The target was a bacterial type II toxin-antitoxin system toxin of the RelE/ParE family.

Target sequence: MKLVIAEPAARDLAAIVDYVALDDPVAAERVFRGIVQAAERLTDFPALGHPGRHPETRELNLAGLPYLIVYQVGAGAVTILAVFHTSRDLVRALRDRMQKGS

Starting binder sequence: QEYSSEERAEIFAEPLVKALSEKYGLVDPEEIIKKDPSARLLYRLAREEMEKAEKKGIDIELIQ

This is the structural model for those sequences.
């Protein structure tokens, strides 16, 4: 199964690394690797997360990291749509993301 | 078509590097990577994780 990372999700990941690295580059490495590894696991276990707040999406909360992966399961691919910090208003963050997509 | 780990890292870091290029008035992403520590870190991490994914047989695609 292919792992697809949408451009907005790549931007989320880049922004997260940039923000964390200001204080702790070692932590930024751990966060980046943790998110990518969790996304890779979804290619083997696409049902690992739970049904998402947005229709036709799923969400995976990372163990030990305060991040949420928003994704879709399609034929032969898992698509990562967003990566959000769990302190955010996730309902609003998803709404704002989907408005730009329309 | 196969991309090197470096090429895939550039694609993965492109959104951040593009924003920095516009901010600094530079057109060369490689120049931004040389000047910005966060861009360098992101580039290195992206290359490393793409290389690991390839060894695991995981096909990662970036869509713009």

All structures and outcomes here were computed, so "stronger" and "weaker" describe predictions and not measured affinities.

## Trial 1: I60L

I60, in the binder's strand, packed against target residues L3 and I5. With leucine in its place, predicted binding was far weaker, and the starting design remained the current lead. The variant could not be placed reliably on the target, leaving no contacts to explain why moving a side-chain branch cost so much in this design.

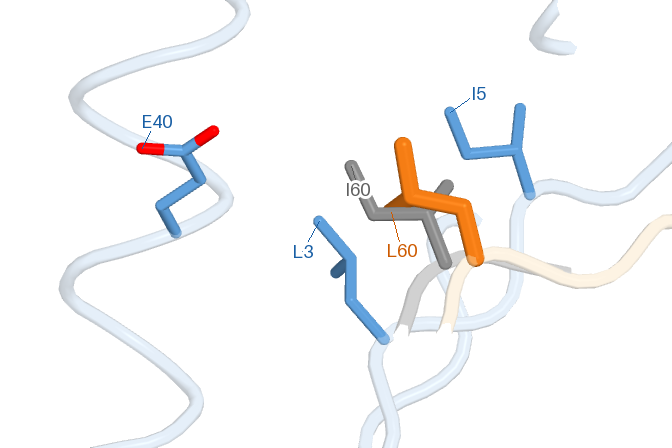
I60L beside target L3, I5 and E40, with the old side chain in gray, the new one in orange and target residues in blue. These views use one predicted model apiece and draw its polar contacts as dashes; the text follows the consensus of the predictions, so the two can differ.

## Trial 2: Y24R

Y24, in the binder's first helix, had no consistent contact with the target. Arginine made the modelled interaction stronger, and Y24R was carried forward.

R24 formed a salt bridge with target D18. Binder L20 also came to rest against D18, while binder D36 no longer sat close to that like charge. The gain probably reflected better surroundings for the target aspartate, with an added positive partner and less repulsion.

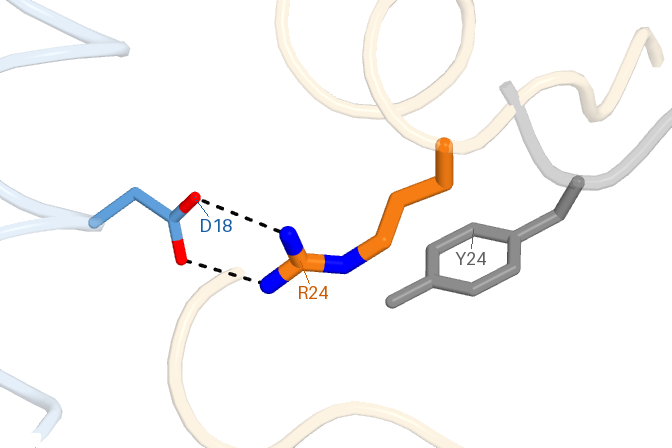
Y24R and target D18, with the old binder laid onto the new pose.

## Trial 3: K23F

Phenylalanine replaced the binder's neighboring K23, which also formed a salt bridge with target D18 in the current lead. Predicted binding was about the same, and the substitution was not kept.

F23 lay against target R11, A14 and A15, and binder E22 gained a salt bridge with R11. These new contacts may have roughly compensated for the lost pairing of lysine with D18.

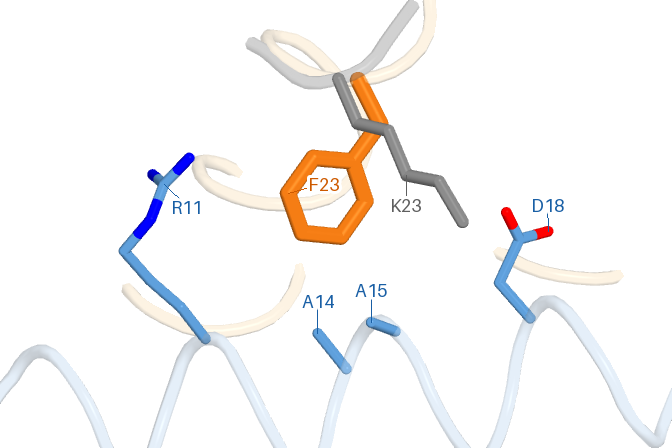
K23F with target R11, A14, A15 and D18.

## Trial 4: E61S

E61, in the binder's strand, packed against target K2, formed a salt bridge with it, and made backbone hydrogen bonds to target L3 and I5. Shortening it to serine left the modelled interaction essentially unchanged, so the current lead kept E61.

S61 lost the contacts with K2 but preserved the hydrogen bonds. This suggested that backbone pairing between the strands mattered more here than the side chain's charge.

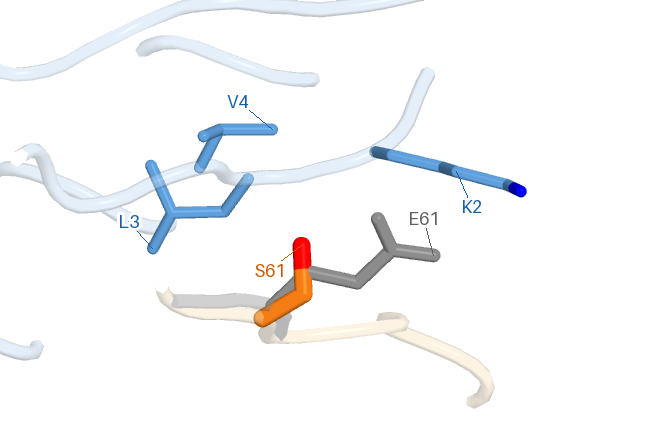
E61S with target K2, L3 and V4.

## Trial 5: I63L

Farther along the binder's strand, I63 touched target V4 and hydrogen-bonded through its backbone to target I5 and E7. Leucine made no appreciable difference to predicted binding and was not adopted. L63 reproduced the same contacts, so the position of the branch seemed unimportant at this site.

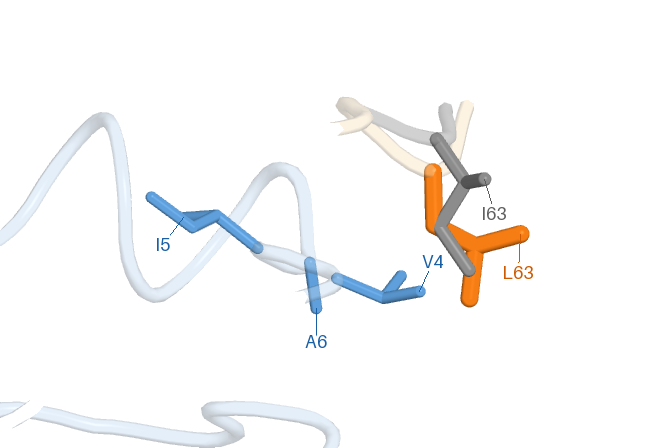
I63L with target V4, I5 and A6.

## Trial 6: I63Y

This trial exchanged the same isoleucine, with its contact to target V4, for a larger, aromatic tyrosine. The modelled interaction held about level, and I63 stayed.

Y63 no longer packed against V4, yet its backbone still bonded to target I5 and E7. As at binder position 61, the main chain appeared to supply the useful part of the contact.

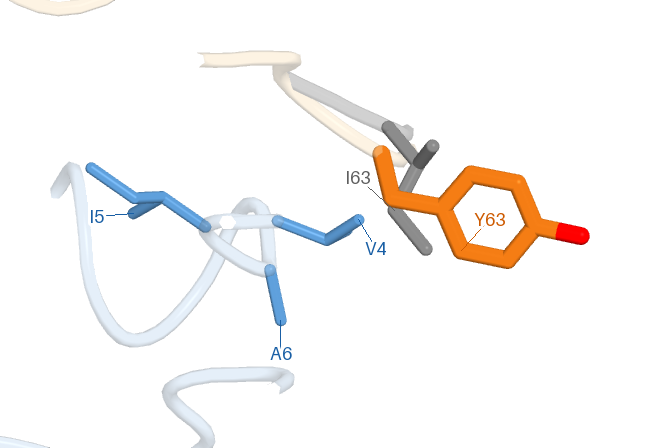
I63Y with target V4, I5 and A6.

## Trial 7: L42N

L42, in the binder's third helix, sat against a hydrophobic patch formed by target A14, V17 and F32. Substituting asparagine made predicted binding far weaker, and the variant was dropped.

No dependable bound arrangement emerged. Asparagine is close to leucine in size, but its amide needs hydrogen-bond partners that these nonpolar side chains cannot offer, which probably made it a poor fit.

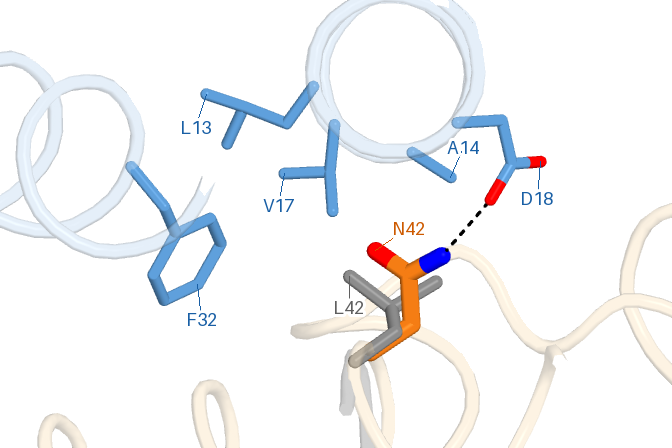
L42N with target L13, A14, V17, D18 and F32.

## Trial 8: E14M

Methionine replaced E14, a residue of the binder's first helix with no persistent target contact. The modelled interaction got stronger, and E14M joined Y24R in the current lead.

M14 had no persistent target contact either, although binder E22 gained a salt bridge with target R11. That bridge had also appeared with K23F without a net benefit, so the contacts did not fully explain the result. An indirect effect on the helix or on the binder's charge was possible.

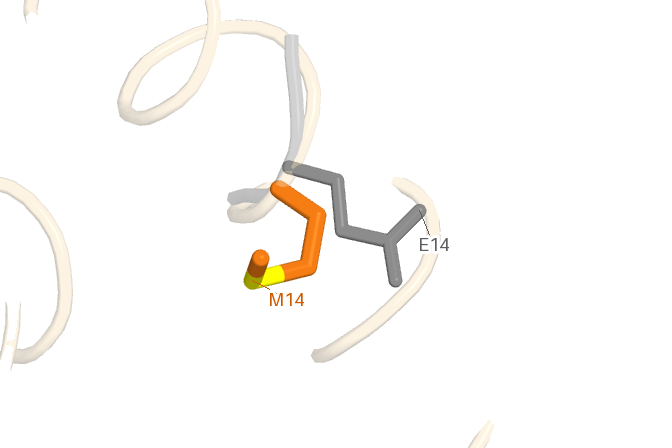
E14M, with no target residue close enough to be drawn.

## Trial 9: I63V

Binder I63, still resting on target V4 and bonded to the backbone of I5 and E7, was trimmed to valine. Predicted binding stayed much as it was, and valine was not retained. V63 kept all these contacts, as might be expected of a slightly smaller beta-branched residue that also suits a strand.

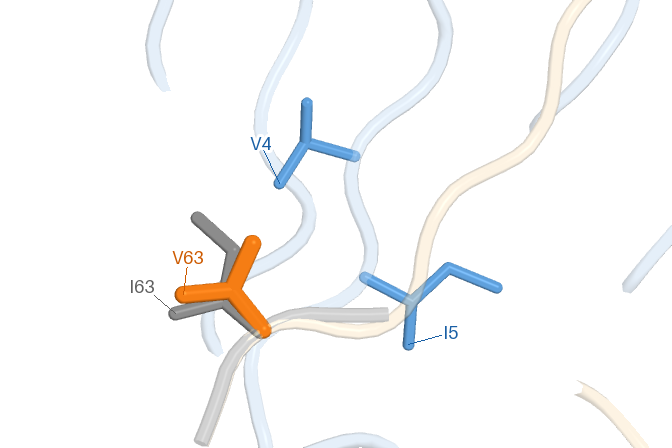
I63V with target V4 and I5.

## Trial 10: I60L

The substitution from trial 1 was made again, now in a binder carrying E14M/Y24R, where I60 touched target L3 but no longer I5. This time predicted binding was stronger, and I60L entered the current lead.

L60 reached both L3 and I5, and binder L62 gained a contact with target A10. Leucine may have let the strand settle more snugly in this background. The contrast with trial 1 suggested that its value depended on the rest of the binder, though neither earlier substitution could be singled out as the cause.

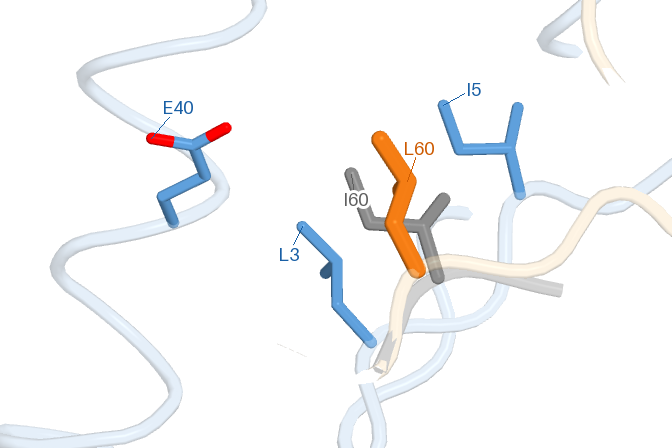
I60L with target L3, I5 and E40.

## Trial 11: L42D

Aspartate took the place of binder L42, which contacted target A14, V17 and F32. The modelled interaction became far weaker, so leucine stayed.

As with asparagine, the binder had no trustworthy placement on the target. Both results pointed to a need for nonpolar packing here, and burying a negative charge would probably have added a further cost.

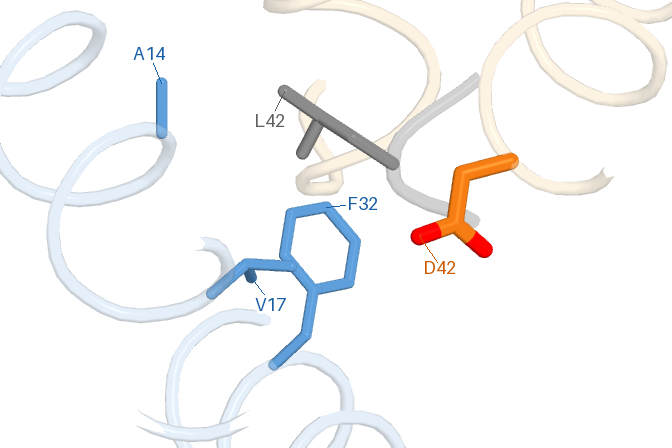
L42D with target A14, V17 and F32, the variant laid onto the earlier design's pose.

## Trial 12: I63V

Valine was tried again at binder position 63, now with L60 in the same strand and I63 still touching target V4. There was no clear change in predicted binding, and the current lead stood. V63 maintained the V4 contact and the backbone bonds to target I5 and E7, so isoleucine's extra carbon again seemed dispensable.

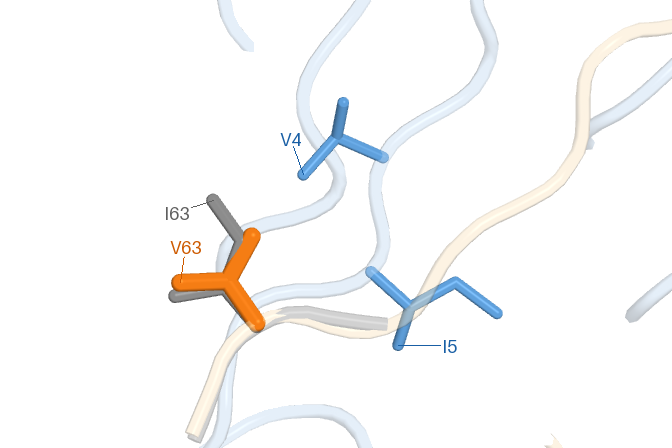
I63V beside target V4 and I5.

## Trial 13: R44K

R44, in the binder's third helix, formed a salt bridge with target E29 while lying near the like charge of target R33. Lysine gave a modelled interaction of similar strength and was not carried forward. K44 had the same favorable and unfavorable neighbors, so conserving the charge probably conserved the balance between them.

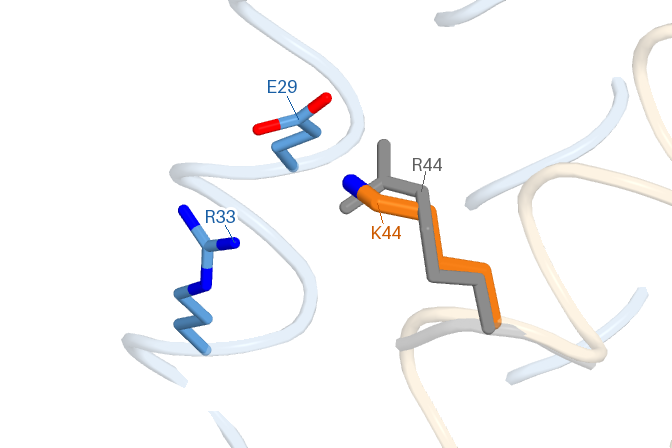
R44K with target E29 and R33.

## Trial 14: E48N

One turn along that helix, binder E48 formed a salt bridge with target R33. Changing it to neutral asparagine left predicted binding about level, and E48 remained.

N48 made no lasting target contact, and binder E49 also lost its salt bridge with R33. These charge pairs apparently contributed little overall, perhaps because water competes well for charged groups at a protein's surface.

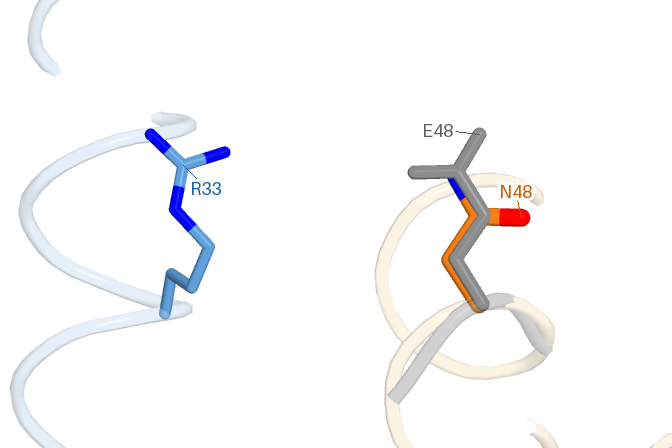
E48N with target R33.

## Trial 15: L62I

L62, in the binder's strand, touched target A10 in the current lead. With isoleucine there, the modelled interaction got stronger, and L62I was kept.

I62 held on to A10 and also packed against target I5, which L62 had touched in the starting design. The beta-branched side chain may have fitted better between the target's strand and helix, while also favoring the binder's own strand conformation.

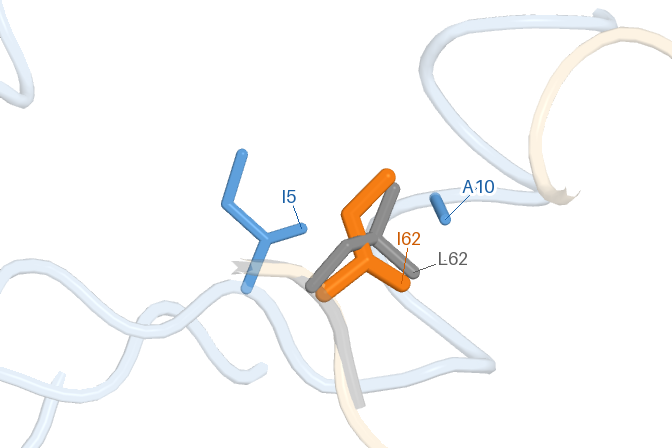
L62I with target I5 and A10.

## Trial 16: K23R

Binder K23, paired with target D18, was changed to arginine. Predicted binding was neither clearly stronger nor weaker, and lysine was retained.

R23 preserved the salt bridge and added packing against target A15, but binder S38 lost its hydrogen bond and packing with D18. The gain and the losses plausibly cancelled.

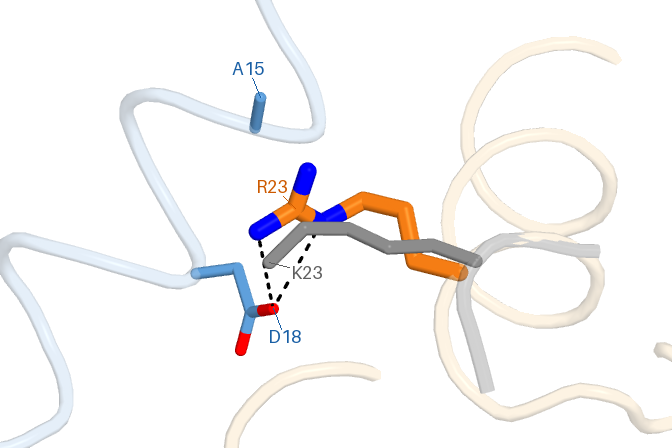
K23R with target A15 and D18.

## The resulting design and the target's preferences

The best design carried E14M/Y24R/I60L/L62I. Its predicted binding was far stronger than that of the starting binder, and its interface was modelled with confidence.

Final binder sequence: QEYSSEERAEIFAMPLVKALSEKRGLVDPEEIIKKDPSARLLYRLAREEMEKAEKKGIDLEIIQ

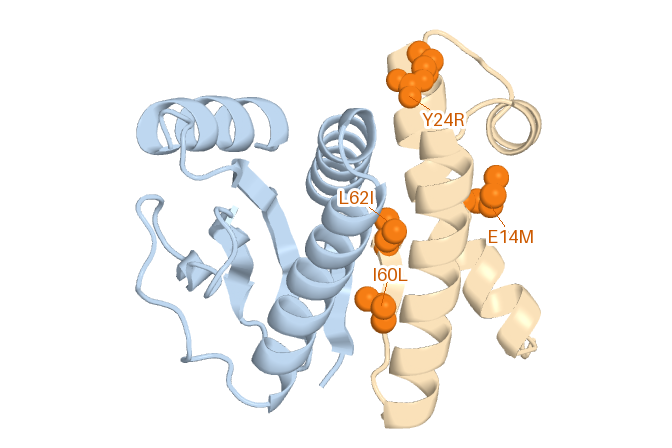
The whole final complex, with the target in pale blue, the binder in pale orange and side chains that differ from the start as orange spheres.

The predictions favored a binder whose residues 59, 61 and 63 paired through the backbone with target L3, I5 and E7. Side chains at binder positions 61 and 63 tolerated every substitution tried. Hydrophobic shape counted for more at 60 and 62, where leucine and isoleucine, respectively, together covered target L3, I5 and A10. L60 helped only in the later background and would need rechecking in any other.

On the target's helices, the predictions favored a nonpolar residue such as leucine at binder position 42, against A14, V17 and F32. They also favored arginine at 24, facing target D18 alongside binder L20, K23 and S38, and methionine over glutamate at 14, for unclear reasons. The salt bridges to target K2 and R33 appeared expendable in separate trials. The clearest thing to avoid was a polar or acidic side chain at binder position 42.